Designing a minibinder for an RWD domain-containing protein from Spirochaetales

Target sequence: MKVVELQNIMREEGHIFYLRKYTCDAVLELPTSECTVKISFSIETSPFGQKKIEVIFPQQINYPLLPVKKALIEFILKEEEEGRLPC

Starting binder sequence: SKDDDIDEEDIQEAEQVLQQIAEQLENQGNENGIDKLIKIFIDLFEDFVDDDDLTKEAAKAAKKAAKKPKNLKELAKKLIKLFEKFIKKLMKD

Computed backbone of the complex, before any changes:
Amino acid sequence: MKVVELQNIMREEGHIFYLRKYTCDAVLELPTSECTVKISFSIETSPFGQKKIEVIFPQQINYPLLPVKKALIEFILKEEEEGRLPC
Amino acid sequence: SKDDDIDEEDIQEAEQVLQQIAEQLENQGNENGIDKLIKIFIDLFEDFVDDDDLTKEAAKAAKKAAKKPKNLKELAKKLIKLFEKFIKKLMKD
Repeated sequence: MKVVELQNIMREEGHIFYLRKYTCDAVLELPTSECTVKISFSIETSPFGQKKIEVIFPQQINYPLLPVKKALIEFILKEEEEGRLPC
Repeated sequence: SKDDDIDEEDIQEAEQVLQQIAEQLENQGNENGIDKLIKIFIDLFEDFVDDDDLTKEAAKAAKKAAKKPKNLKELAKKLIKLFEKFIKKLMKD
């Protein structure tokens, strides 16, 4: 299983300066097929600059969610570090 | 706590993938069905397990199970049991 890309990334409005929330379409390559699934994720920045990412899947896919969430967290962290997430 | 928070639902989801693909390959009459099912088992196992030696052991066991399968559905049942065995062994260590 591989994360191909995140599409239509939208930042949700918020009033908490250390917490950013997003919605997007995640494109996944599964052994059975390629699928696109809507997800939500958040990035919380600690006072020491550490990032905590949480991913929420609102729908089921034909693949175990645990490895998918881990792969998405790694992908999102890379997008954040490279400045590709909307501010 | 960590990557070791694999639960029975995660295992059942992986089992459903193996069953579905075995049925699909059997219905298609694919000559390479055994090799494809083994490859999917290994790929699925690697998504859960970050241990190369354990993955090599699981792969060896899968190939041994695949020597004389009655059909792909029976092979999938054997691979599911192997997946559970190796994942639960990891969860206890």

Every structure and binding outcome here comes from computation rather than experiment.

1. Is p.Leu44Asp predicted to harm or help the complex? In the binder's second helix, Leu44 rests against target Tyr63 and Pro64. It is predicted to be very harmful. No reliable binding pose emerges, probably because a charged carboxylate is costly to bury against those rings.

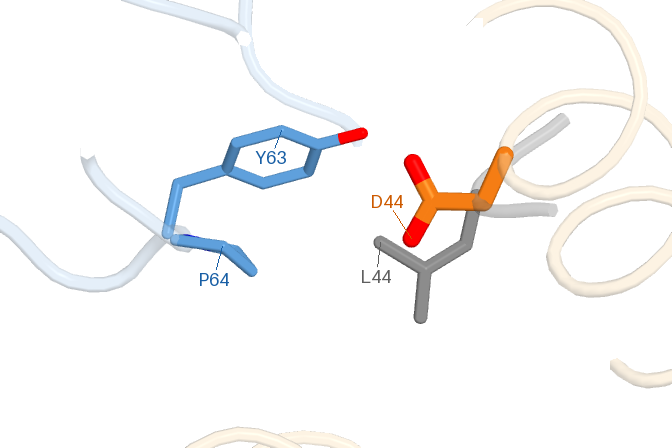
The p.Leu44Asp mutant overlaid on the earlier pose near target Tyr63 and Pro64, with the old side chain gray, the new orange and target residues blue. Throughout, dashed lines are the polar contacts of just the one model drawn; the text counts only contacts that most of the models share.

2. Does p.Ile6Leu + p.Leu44Phe make a better or worse predicted binder? Ile6, in the binder's N-terminal loop, touches target Leu66, while Leu44 meets target Tyr63 and Pro64. A worse one, in the model. Both replacements keep those partners, and hydrogen bonds shift elsewhere, so the contacts offer no clear explanation.

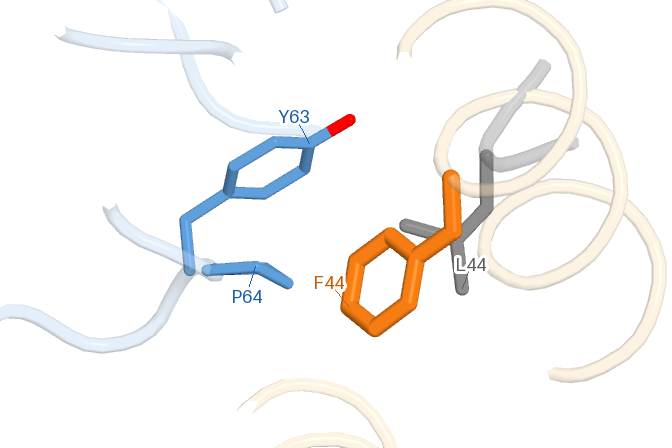
The p.Leu44Phe swap beside target Tyr63 and Pro64.

3. Would p.Asp5Pro + p.Glu13Gln outcompete the running best? Binder Asp5 has no lasting contact, while first-helix Glu13 touches target Pro64 and hydrogen-bonds to the Leu65 backbone. Plausibly yes, by prediction, and both swaps are kept. Pro5 grazes target Leu66, Gln13 hydrogen-bonds to target Asn62 and lies along Asn62 to Pro64, and binder Asp10 now bonds to the target's Leu65 and Leu66 backbone. A neutral amide may suit this uncharged loop, though proline could also contribute.

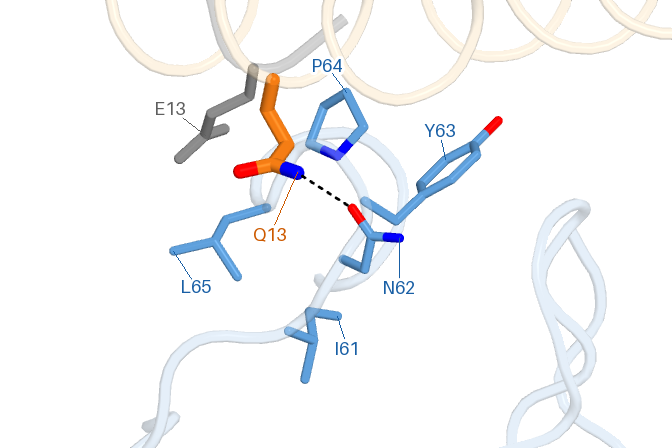
The p.Glu13Gln swap beside target Ile61 to Leu65.

4. True or false: p.Asp4Pro + p.Gln24Arg weakens predicted binding? Binder Asp4 only brushes target Leu66, as first-helix Gln24 does target Thr32. True, modelled binding weakens. Yet Pro4 settles against target Leu66 and Arg24 hydrogen-bonds to the target's Thr32 backbone, so the contacts leave the loss unexplained.

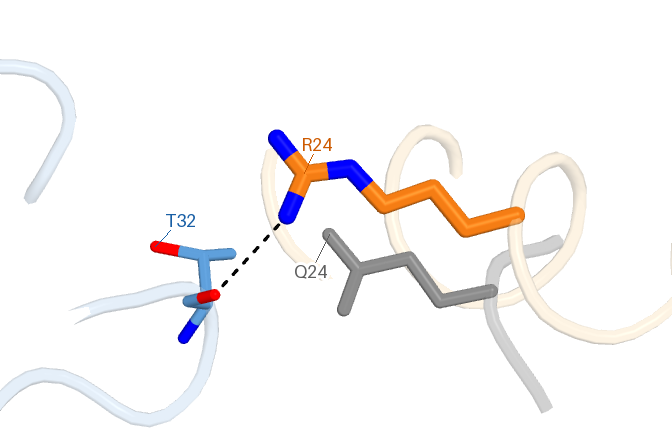
The p.Gln24Arg swap beside target Thr32.

5. Is p.Lys2Gln a stronger predicted binder than the running best? Lys2, near the binder's tip, has no regular partner. No, the two are computed to be about equivalent, and Lys2 stays. Gln2 skims target Lys52, Ile53 and Ile73, perhaps too lightly to matter.

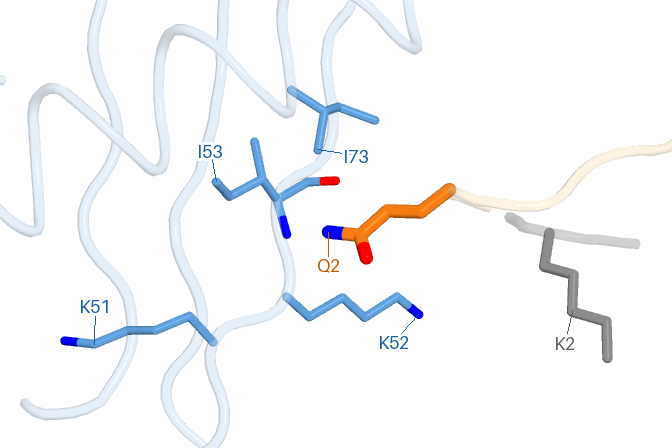
The p.Lys2Gln swap near target Lys52, Ile53 and Ile73, with the old binder overlaid on the new pose.

6. Is p.Gln13Leu + p.Leu44Ile + p.Asp47Met predicted to harm or help? Binder Gln13 hydrogen-bonds to target Asn62, Leu44 covers target Tyr63 and Pro64, and second-helix Asp47 bonds to target Tyr63 and touches Pro67. It is severely harmful in the model, leaving no dependable pose. Losing side-chain hydrogen bonds may matter, as may isoleucine's different shape.

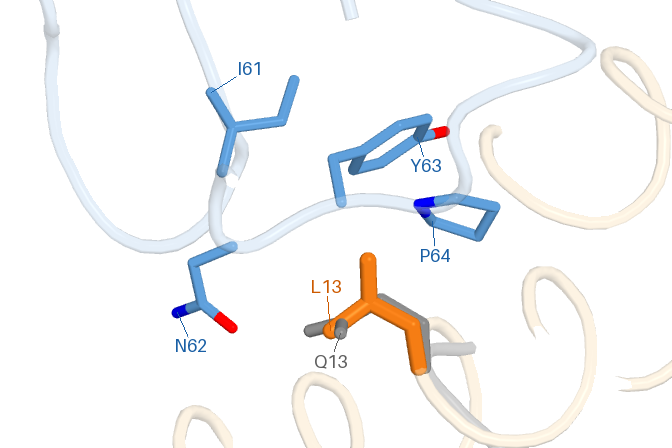
The p.Gln13Leu swap overlaid on the earlier pose near target Ile61 to Pro64.

7. Would you expect a better or worse binder from p.Gln20Leu + p.Gln24Ser + p.Asp47Trp? Binder Gln20 and Asp47 hydrogen-bond to target Asn62 and Tyr63 respectively, and Gln24 grazes target Thr32. The prediction is a far worse binder. Its placement is uncertain, and lost polar pairings or tryptophan's bulk could be responsible.

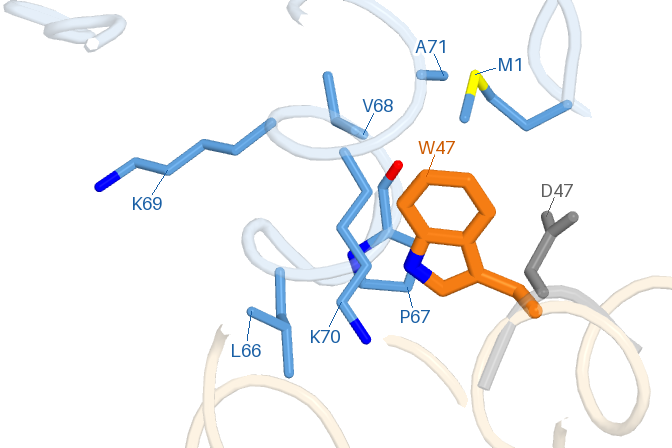
The p.Asp47Trp swap overlaid on the earlier pose near target Met1 and Leu66 to Ala71.

8. Would p.Gln24Thr + p.Asp47Arg + p.Phe48Ile outcompete the running best? Binder Gln24 brushes target Thr32, Asp47 bonds to target Tyr63, and Phe48 lies against target Pro64 and Pro67. No, it is predicted to lose heavily. With no trustworthy pose, plausible causes include replacing a hydrogen-bond acceptor with a long cation and removing an aromatic face from the prolines.

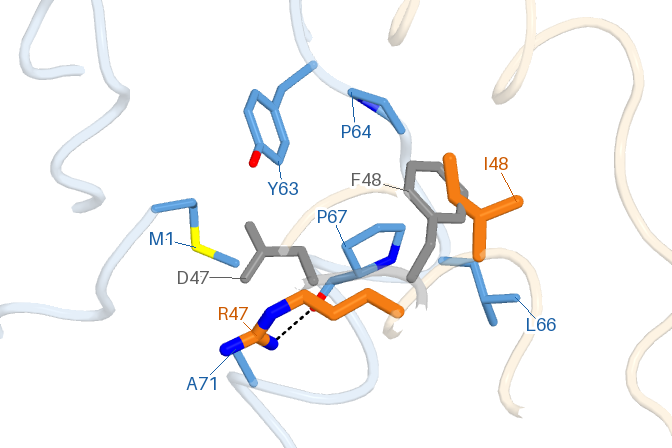
The p.Asp47Arg + p.Phe48Ile swaps near target Tyr63, Pro64 and Pro67.

9. True or false: p.Asp10Met + p.Gln20Leu + p.Phe48Tyr weakens predicted binding? Binder Asp10 bonds to the target's Leu65 and Leu66 backbone, Gln20 bonds to target Asn62, and Phe48 covers target Pro64 and Pro67. True, the computed loss is large, and no convincing pose remains. Methionine and leucine cannot keep those bonds, and tyrosine's hydroxyl may fit poorly, but the effects are inseparable.

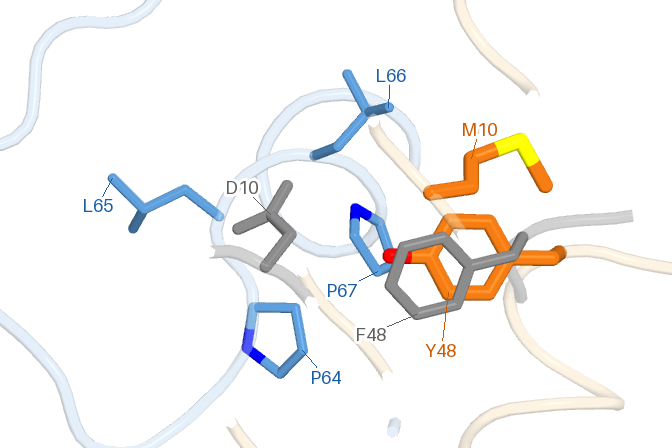
The p.Phe48Tyr + p.Asp10Met swaps beside target Pro64 to Pro67.

10. Is p.Gln13Glu + p.Ala14Phe + p.Gln24Lys a stronger predicted binder? Binder Gln13 lies along target Asn62 to Pro64, while Ala14 and Gln24 just reach target Pro64 and Thr32 respectively. No, it is modelled as much weaker, without a settled pose. The starting design tolerates Glu13, so crowding by Phe14 is a reasonable, unproven suspect.

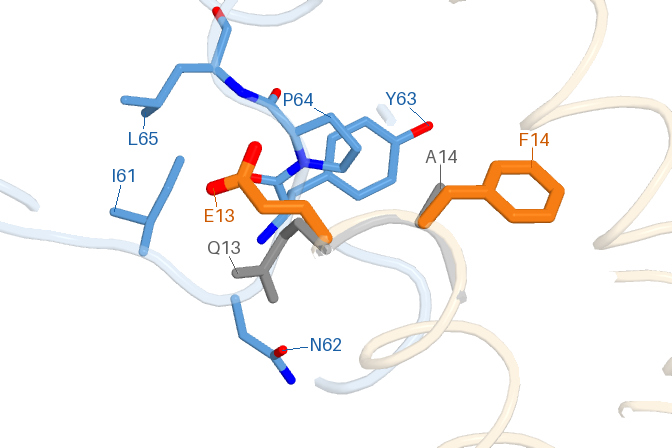
The p.Gln13Glu + p.Ala14Phe swaps overlaid on the earlier pose near target Ile61 to Leu65.

11. Is p.Leu44Arg predicted to harm or help? Binder Leu44 still sits against target Tyr63 and Pro64. It is computed to be very harmful, with no reliable pose. Like aspartate, arginine probably brings charge to a spot suited to a nonpolar side chain.

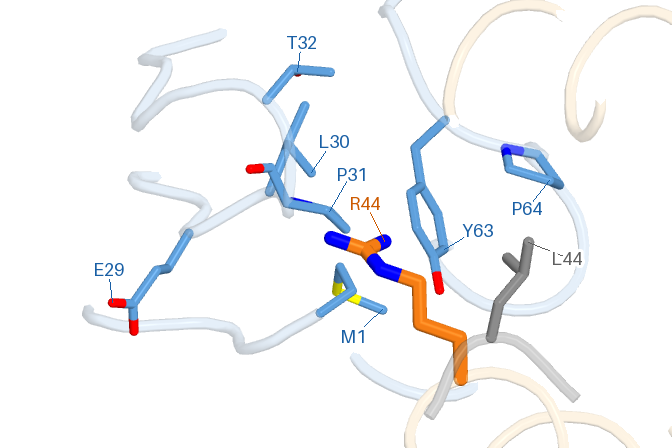
The p.Leu44Arg mutant overlaid on the earlier pose near target Pro31, Thr32, Tyr63 and Pro64.

12. Does p.Ile40Phe give a better or worse predicted binder? Ile40, in the binder's second helix, touches target Pro31. Neither: it is comparable in the model, and Ile40 stays. Phe40 also reaches target Thr32, while hydrogen bonds rearrange elsewhere, suggesting that this edge accepts bulk without rewarding it.

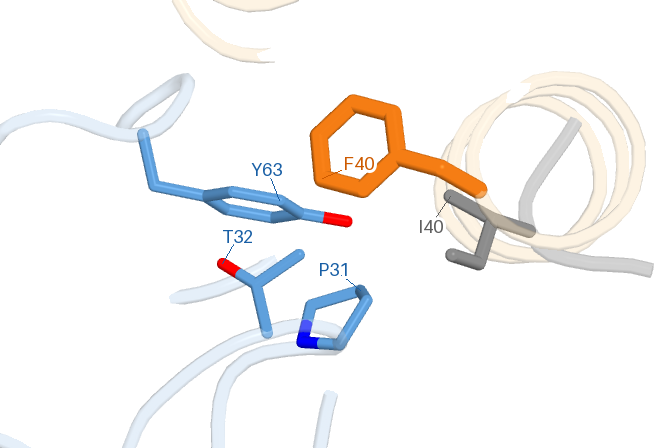
The p.Ile40Phe swap beside target Pro31, Thr32 and Tyr63.

13. Would p.Pro5Ala + p.Val17Ile + p.Leu44Trp outcompete the running best? Binder Pro5 grazes target Leu66, first-helix Val17 meets target Pro31 and Tyr63, and Leu44 covers target Tyr63 and Pro64. No, it is expected to fall far behind. No credible pose appears, perhaps because tryptophan overfills leucine's space, though the other swaps could contribute.

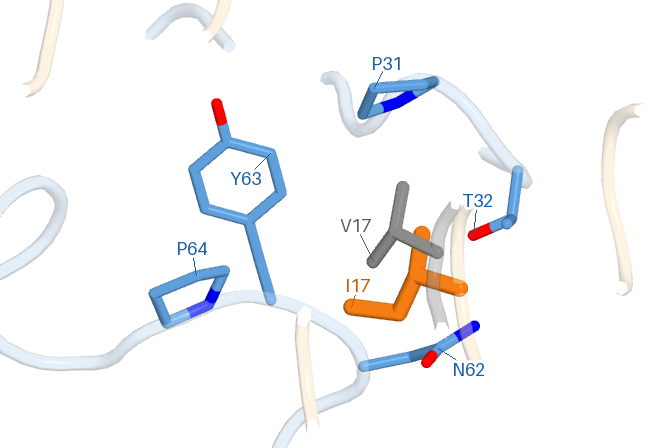
The p.Val17Ile swap overlaid on the earlier pose near target Pro31, Tyr63 and Pro64.

14. True or false: p.Ile6Val + p.Asp10Glu + p.Leu44Glu weakens predicted binding? Binder Ile6 brushes target Leu66, Asp10 bonds to the target's Leu65 and Leu66 backbone, and Leu44 meets target Tyr63 and Pro64. True, modelled binding drops sharply and the pose becomes uncertain. Charge at binder position 44 is the likeliest cause, given the single swaps there.

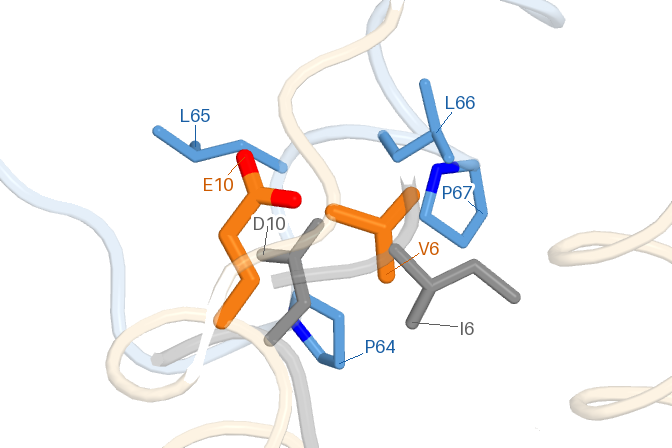
The p.Asp10Glu + p.Ile6Val swaps beside target Pro64 to Pro67.

15. Is p.Val17Phe a stronger predicted binder than the running best? Binder Val17 touches target Pro31 and Tyr63. Yes, it is modelled as stronger and carried forward. Phe17 spans target Asn62, Tyr63 and Pro64, its broad ring probably covering this loop more fully. Binder Gln13 now bonds to the target's Leu65 backbone in place of Asp10, and Asp47 regains a bond to the target's Met1 backbone.

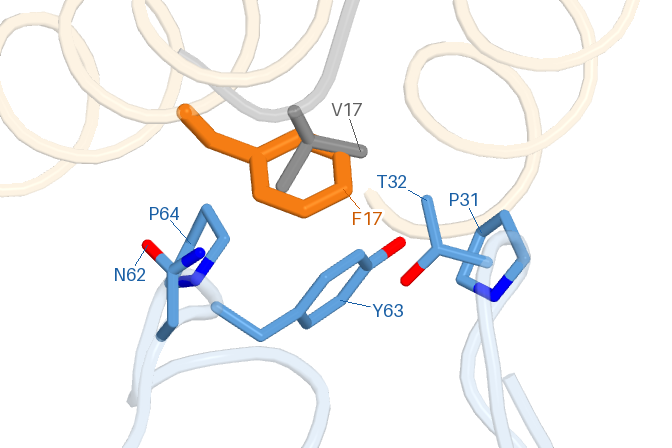
The p.Val17Phe swap near target Pro31, Thr32 and Asn62 to Pro64.

16. Is p.Asp4Leu + p.Gln20Arg + p.Asp43Ala predicted to harm or help? Binder Asp4 hydrogen-bonds through its backbone to target Lys70, Gln20 bonds to target Asn62, and second-helix Asp43 touches target Pro31. It is helpful in the model, and all three are kept. Leu4 retains the backbone bond and nestles against target Leu66, Lys69 and Lys70. Arg20 lies against target Asn62 and bonds to its backbone, while Ala43 still meets target Pro31. Added nonpolar contact and less charge beside proline may both help.

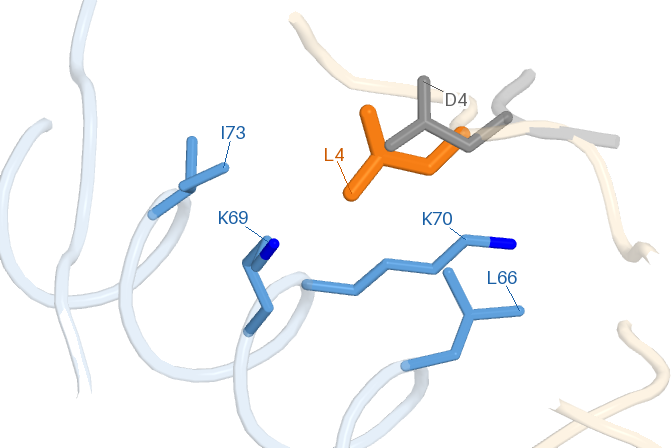
The p.Asp4Leu swap beside target Leu66, Lys69, Lys70 and Ile73.

17. Does p.Lys2Gln + p.Gln24Ile + p.Ala76Gly make a better or worse predicted binder? Binder Lys2 grazes target Lys70, while Gln24 and fourth-helix Ala76 have no persistent target contact. A better one, by computation, and it becomes the running best. Gln2 fits against target Lys52, Ile53 and Ile73 and hydrogen-bonds to the Ile53 backbone, while Ile24 and Gly76 stay off the interface. Gln2 makes little difference in mutant 5, so Leu4 may now position it, though indirect effects of the other swaps remain possible.

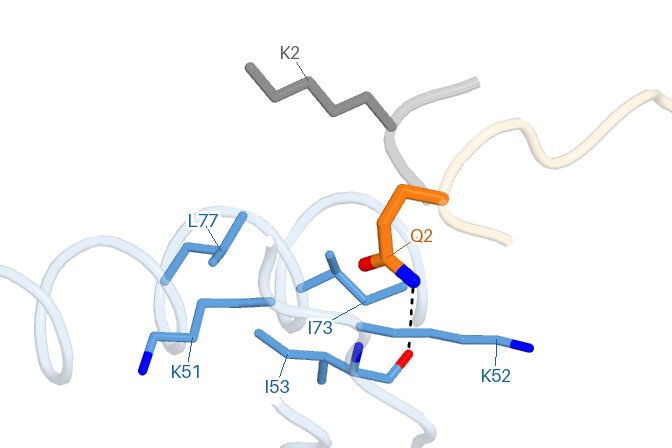
The p.Lys2Gln swap beside target Lys52, Ile53 and Ile73.

18. Would p.Gln2Ser + p.Leu4Trp + p.Ile21His outcompete the running best? Binder Gln2 bonds to the target's Ile53 backbone, Leu4 holds target Leu66, Lys69 and Lys70, and first-helix Ile21 touches target Thr32. No, it is predicted to lose. Ser2 merely brushes target Lys70, Trp4 reaches target Ile73 but drops the backbone bond to Lys70, and His21 keeps target Thr32. Binder Ile6 also leaves target Leu66, suggesting a loosened N-terminal loop.

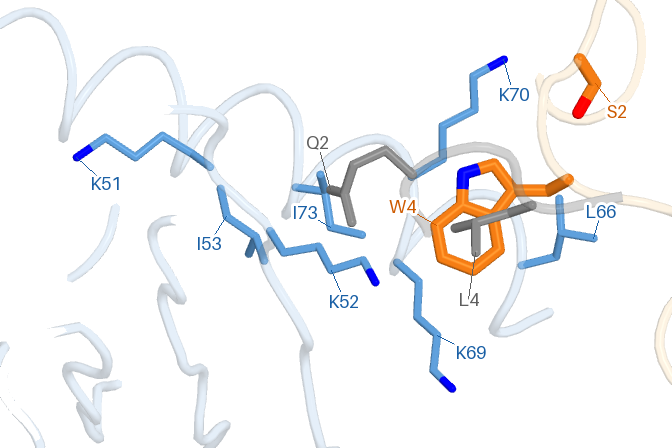
The p.Leu4Trp + p.Gln2Ser swaps near target Ile53, Leu66, Lys70 and Ile73.

The overall best is mutant 17, which includes the swaps from mutants 3, 15 and 16. It has a confidently modelled interface and is predicted to bind far better than the starting design.

Final binder sequence: SQDLPIDEEDIQQAEQFLQRIAEILENQGNENGIDKLIKIFIALFEDFVDDDDLTKEAAKAAKKAAKKPKNLKELGKKLIKLFEKFIKKLMKD

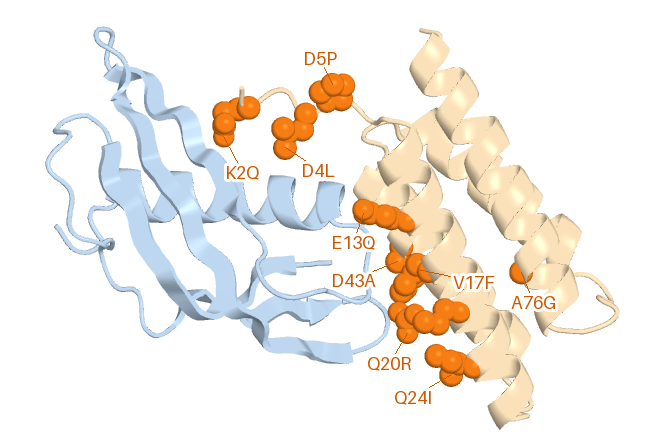
The final complex, with the target pale blue, the binder pale orange and side chains that differ from the start as orange spheres.

The predictions favor a nonpolar core over the target's Tyr63, Pro64 and Pro67, with leucine at binder position 44 and phenylalanine at 17 and 48. Single swaps support the choices at 17 and 44, while most others rest on combined swaps and modelled contacts. Around that core, the favored binder offers hydrogen bonds: Gln13 to the target's Leu65 backbone, Arg20 to its Asn62 backbone, and Asp47 to its Tyr63 and Met1. Binder Ile21, Ile40 and Ala43 cover target Pro31 and Thr32. At the other edge, binder Leu4, Ile6 and Asp10 meet target Leu66, and Gln2 reaches the target's Ile53 backbone.

Above all, the predictions favor avoiding charge at binder position 44. They also suggest caution with larger rings there, with replacing Asp47 or Phe48, and with nonpolar substitutes for the hydrogen-bonding residues at 13 and 20.